The target is a family 2 glycosyl transferase from Halovenus carboxidivorans.

Target sequence: MIEWATAPVEWVDPESFIFVVLQQHVDEFAIDVKPRDRYGDAITVVRLDGMTDGAAETVLAARAHLSAEPLIVLFGDQYIQAPVRRVLEQTDADGTIATFNSTDPGYSYARTDNGRVTEVAEKEVISSNATAGLYYFERGTDFVEGAERMIEKNIRTNGLFYVCPVYNQLIEMGKRIEVFEVDEMWSLGDPTAVERFEQAEVR

Starting minibinder: QDESLEELIFFAQLFMKLLRELLENDDDDEEAMEELFREFFKFANDYKKENGVKVRIVLFIAETGDFPEFVMVFVFNTPKSRR

All structures and binding effects described here are computed predictions, not measurements.

## Candidate 1: position 41

Problem: What does isoleucine in place of Phe41, in the binder's second helix, do?

Solution: It is predicted to strengthen binding, and becomes the current lead. Phenylalanine lies against the target's Phe17, Phe19, Tyr39 and Ile43, while isoleucine keeps only Phe17 and Tyr39. Contacts alone don't explain the gain, though a smaller hydrophobe may fit this aromatic patch more comfortably.

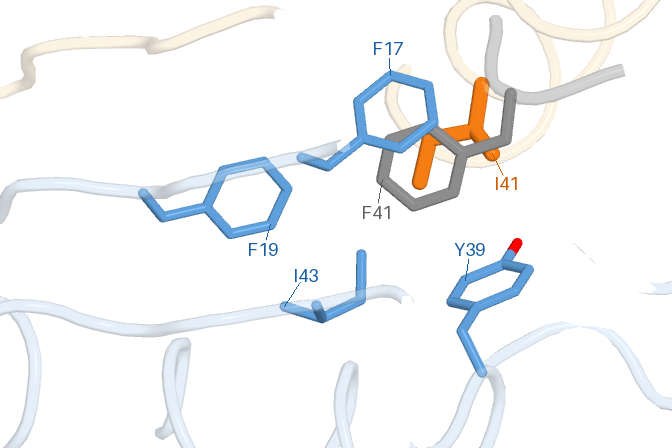
Isoleucine (orange) in place of Phe41 (gray), with target Phe17, Phe19, Tyr39 and Ile43 (blue). Each close-up shows one of several predicted models, with close polar atoms joined by dashes; the description keeps to bonds found in a majority of the models.

## Candidate 2: position 30

Problem: How does valine in place of Glu30, in the same helix, fare?

Solution: Predicted affinity is about the same, so the lead stands. Glutamate grazes target Met1 and valine grazes target Lys34, leaving neither much to contribute.

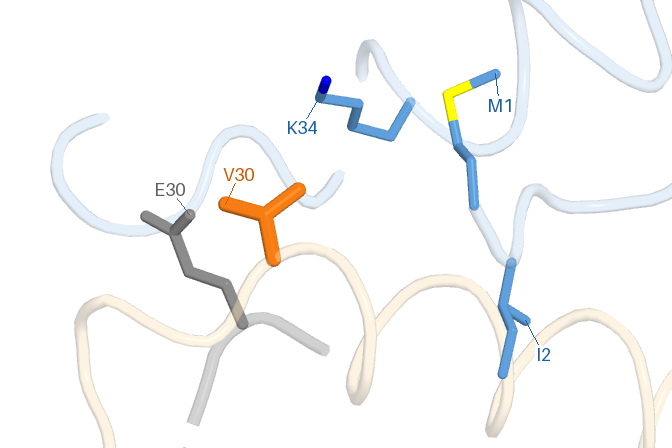
Valine in place of Glu30, near target Met1, Ile2 and Lys34.

## Candidate 3: position 39

Problem: Does aspartate in place of Glu39, also in the second helix, matter?

Solution: The candidate ranks level with the lead and is set aside. The swap shortens the side chain but keeps its charge, and neither acid holds a lasting contact with the target.

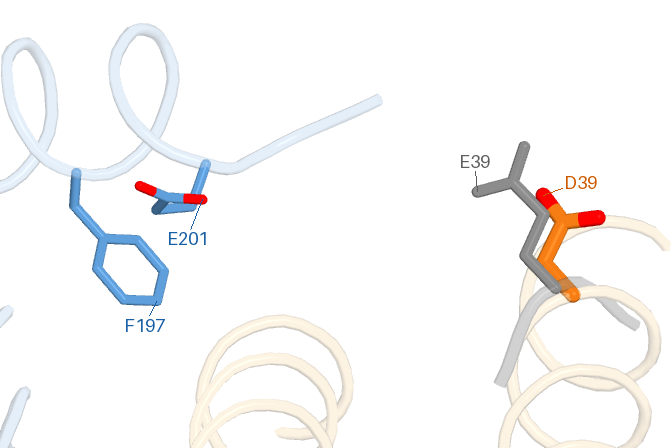
Aspartate in place of Glu39, with target Phe197 and Glu201.

## Candidate 4: position 40

Problem: What about histidine in place of the neighbouring Phe40?

Solution: This is a poorer predicted binder, and is dropped. Histidine rests against target Phe17, which phenylalanine only brushes, so lost contact here is not the explanation. A more polar ring may suit these hydrophobic surroundings less well.

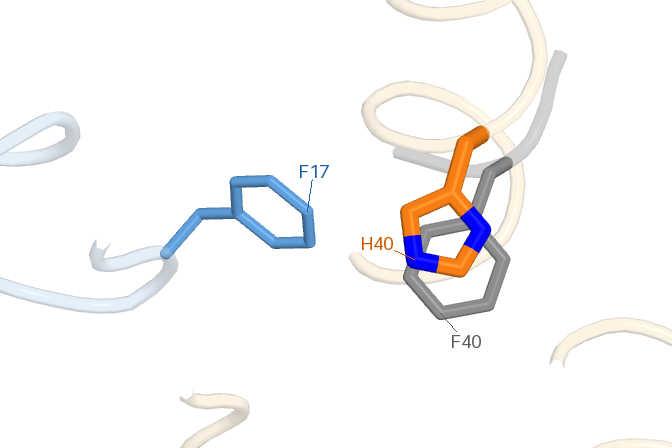
Histidine in place of Phe40, beside target Phe17.

## Candidate 5: positions 59 and 74

Problem: What follows from glutamine in place of Leu59 and tyrosine in place of Phe74, one on each binder strand?

Solution: Predicted affinity is far lower, and both swaps are discarded. Leu59 covers target Phe19 and makes backbone hydrogen bonds to target Ile18 and Val20; glutamine keeps only the Val20 link. Tyrosine retains the backbone bond to target Ile72 and the contact with target Leu74, but stops packing against Ile72.

The binder shifts, and its Ile61 and Phe70 also lose backbone bonds. Polar groups probably sit badly along these hydrophobic, paired strands, though either swap could be responsible.

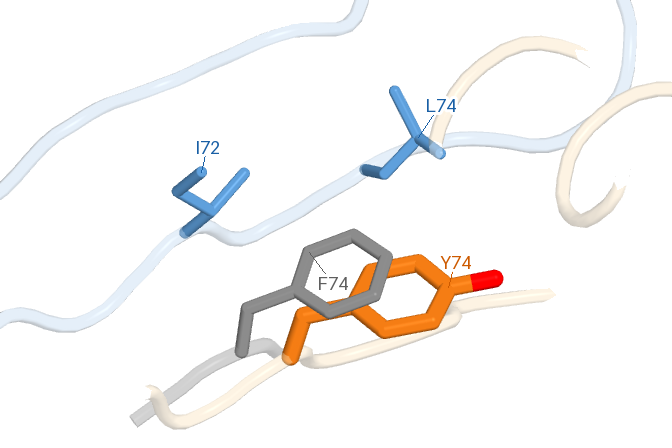
Tyrosine in place of Phe74, with target Ile72 and Leu74.

## Candidate 6: positions 45 and 64

Problem: How do lysine in place of Asn45, in the second helix, and proline in place of Thr64, ending the first strand, perform?

Solution: Together they are expected to reduce affinity, and neither is kept. Asparagine sits against target Val12 and threonine against target Gly54, whereas their replacements merely skim target Ala42 and Met51. Binder Lys48 and Val-flanked Ile57 also lose hydrogen bonds to target Ser16. Proline's rigid backbone may disturb the strand, but its effect is not separated from lysine's.

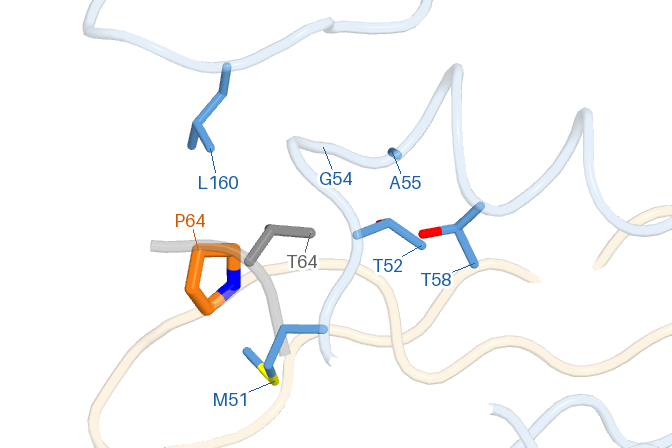
Proline in place of Thr64, near target Met51, Gly54 and Leu160.

## Candidate 7: position 73

Problem: What happens with methionine in place of Val73, on the second strand?

Solution: Predicted binding is essentially unchanged, and valine stays. Methionine keeps the contacts with the target's Val59, Leu71 and Val73 and also reaches its Leu66. Losses elsewhere, including the backbone bond from binder Ile61 to target Leu22, may offset that extra reach.

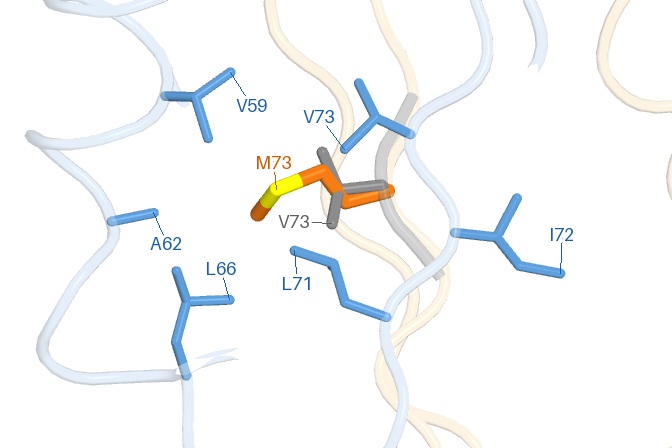
Methionine in place of Val73, among target Val59, Leu66, Leu71 and Val73.

## Candidate 8: position 65

Problem: Does lysine in place of Gly65, in the loop between the strands, change anything?

Solution: It ranks about the same and is not adopted. Glycine lightly touches target Met51 and Leu160, and lysine only Met51, so the new charge finds no partner.

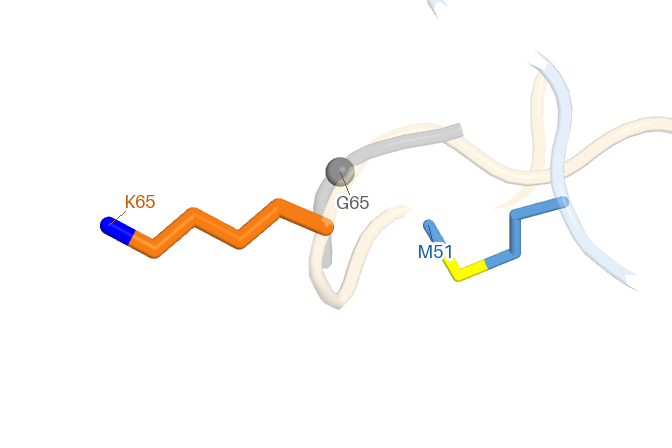
Lysine in place of Gly65, near target Met51.

## Candidate 9: position 44

Problem: What is the effect of proline in place of Ala44, in the second helix?

Solution: The swap is predicted to weaken binding, so alanine remains. Both residues lie against target Phe17. The likelier cost is to the helix itself, since proline cannot donate the backbone hydrogen bond a helix needs.

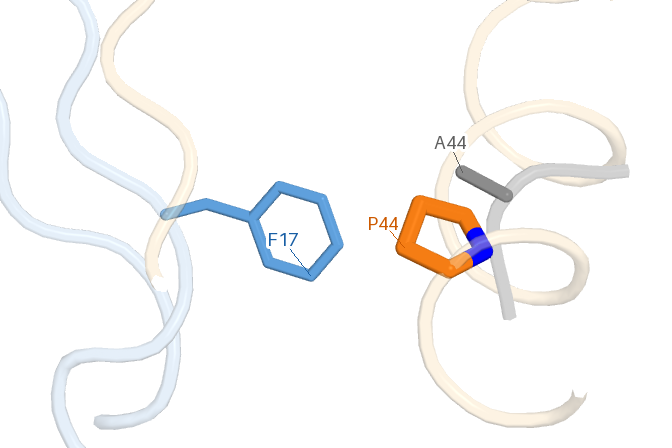
Proline in place of Ala44, against target Phe17.

## Candidate 10: positions 57 and 71

Problem: How do valine in place of Ile57 and isoleucine in place of Val71, one on each strand, compare with the lead?

Solution: Predicted affinity is higher, and this becomes the current lead. Valine preserves the backbone bonds to target Ser16 and Ile18 and the packing against target Phe17. At position 71, valine touches only target Phe75, while isoleucine adds target Ala55, Thr58 and Val59. Both residues are branched near the backbone, which suits strands. Better filling at 71 is a plausible cause, although neither swap is tested alone.

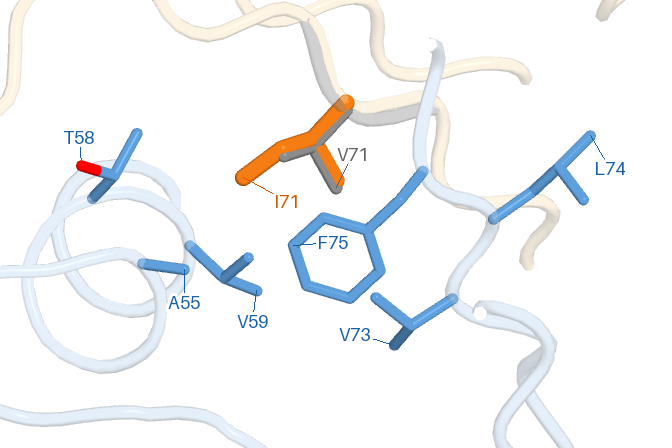
Isoleucine in place of Val71, with target Ala55, Thr58, Val59 and Phe75.

## Candidate 11: positions 6, 10 and 83

Problem: What comes of aspartate in place of Glu6 and glutamate in place of Phe10, both in the first helix, with tryptophan in place of the terminal Arg83?

Solution: The trio is expected to enhance affinity, and all three enter the current lead. Aspartate still touches target Pro83 and bonds to the backbone of target Val84 and Arg85, and now also packs against Val84. Glutamate gives up target Phe197 but adds a hydrogen bond to target Tyr79, which it still lies against.

Tryptophan trades arginine's hydrogen bonds to target Arg85 and Tyr136 for contact with target Leu88, while staying against Pro70 and Tyr136. A broad ring plausibly suits that hydrophobic patch, but the credit cannot be divided.

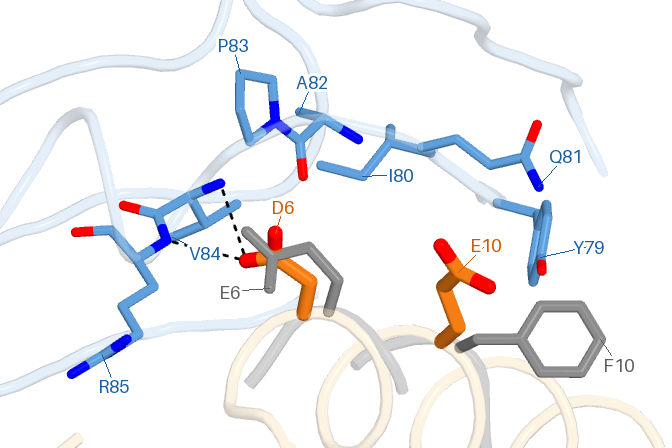
Aspartate in place of Glu6 and glutamate in place of Phe10, with target Tyr79, Pro83, Val84 and Arg85.

## Candidate 12: positions 41 and 56

Problem: What do alanine in place of Ile41 and tyrosine in place of Arg56, on the first strand, do together?

Solution: They give a much poorer predicted binder, and are rejected. Alanine keeps target Tyr39 but no longer reaches Phe17. Tyrosine keeps arginine's contacts with target Ile18 and the His65 backbone and picks up target Pro14, but forfeits the salt bridge and hydrogen bond to target Glu15. The binder moves, and its Glu10 leaves target Tyr79. Too little bulk at 41, the lost charge at 56, or both may be to blame.

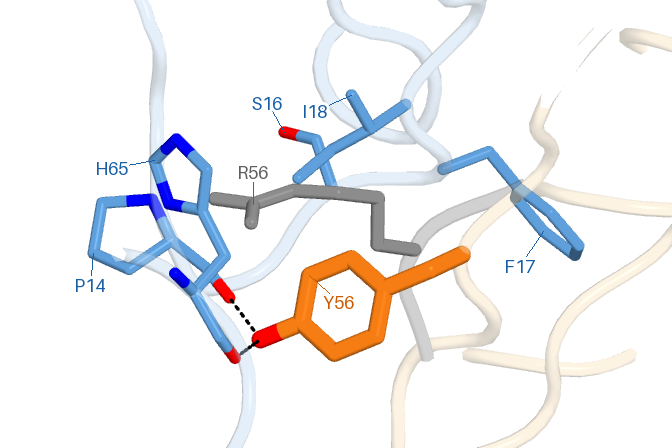
Tyrosine in place of Arg56, the old binder overlaid on the new pose, with target Pro14, Ile18 and His65.

## Candidate 13: positions 34, 56 and 75

Problem: How do aspartate in place of Glu34 (second helix), lysine in place of Arg56 and arginine in place of Val75 (second strand) fare?

Solution: The candidate ranks lower, and the lead is retained. Position 34 goes from no stable contact to grazing target Glu3, Arg38 and Tyr39. Lysine keeps the salt bridge to target Glu15 but loses the hydrogen bonds to the target's Glu15 and His65 backbone. Where valine makes only glancing contacts, arginine presses against target Leu66 and Leu71 and bonds to the His65 backbone. Binder Glu63 and Glu69 lose hydrogen bonds too, and no single cause stands out.

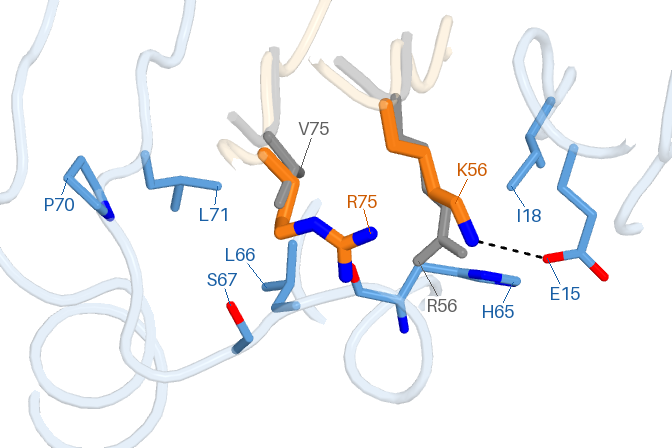
Lysine in place of Arg56 and arginine in place of Val75, with target Glu15, Ile18, His65, Leu66 and Leu71.

## Candidate 14: position 75

Problem: What does arginine in place of Val75 do by itself?

Solution: It is predicted to weaken binding sharply, so valine stays. Arginine again replaces light contacts with a bond to the target's His65 backbone and packing against its Leu66 and Leu71. Meanwhile, binder Glu10 loses its hydrogen bond to target Tyr79, and binder Leu14 leaves Tyr79 and Phe197. A long, charged side chain beside leucines may be costly to bury. The contacts don't show why the penalty is smaller in the previous combination.

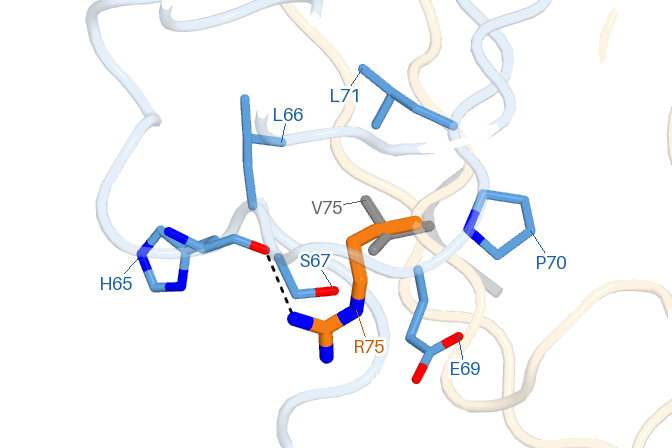
Arginine in place of Val75, with target His65, Leu66 and Leu71.

## Candidate 15: positions 21 and 58

Problem: What about lysine in place of Glu21, in the first helix, with isoleucine in place of Val58, on the first strand?

Solution: Predicted affinity holds roughly steady, and neither swap is carried forward. Lysine turns a like-charge encounter with target Glu198 into a salt bridge, while isoleucine, like valine, rests on target Ile18. Exposed salt bridges often add little, and binder Glu69 loses its hydrogen bond to target Thr58.

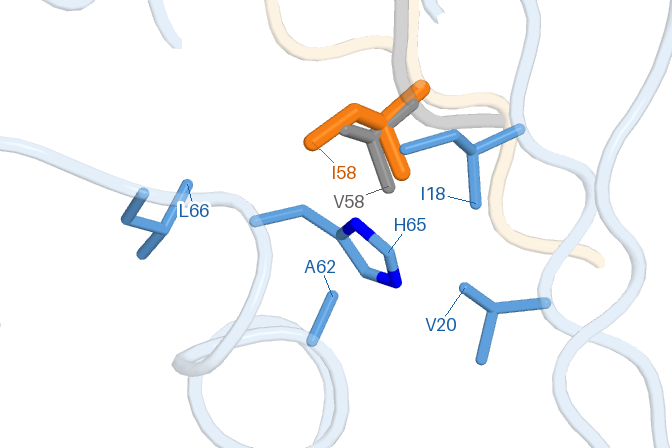
Isoleucine in place of Val58, with target Ile18, Val20 and His65.

## What the predictions favor

The best design is candidate 11, which includes the swaps from candidates 1 and 10. It ranks far above the start, with a confidently predicted interface.

Final sequence: QDESLDELIEFAQLFMKLLRELLENDDDDEEAMEELFREFIKFANDYKKENGVKVRVVLFIAETGDFPEFIMVFVFNTPKSRW

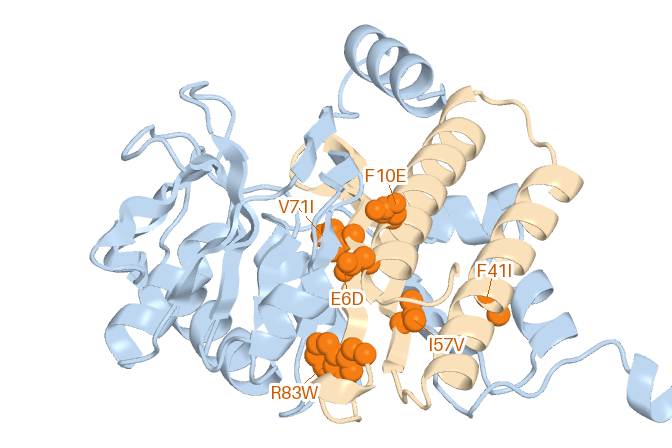
The final complex, with the target pale blue, the binder pale orange and side chains that differ from the start as orange spheres.

The predictions favor two binder strands paired with the target's backbone: positions 57, 59 and 61 along target Ser16 to Leu22, and 70, 72, 74 and 76 along target Pro70 to Gly76. The side chains there are hydrophobic, notably Leu59 and Phe74, with Ile71 filling the space beside target Val59 and Phe75.

Around target Phe17, they favor the binder's Phe40, a medium-sized hydrophobe at 41 and helix-friendly Ala44. Binder Arg56 supplies charge and hydrogen bonding for target Glu15. Acids at 6 and 10 and a large aromatic at 83 are favored as a set, meeting target Val84, Tyr79 and Leu88 respectively.

They argue against arginine at binder position 75, histidine at 40 and proline at 44. Polar swaps at 59 and 74, lysine at 45 with proline at 64, and alanine at 41 with tyrosine at 56 are disfavored as pairs. The swaps tried at the peripheral positions 30, 39 and 65 make little predicted difference.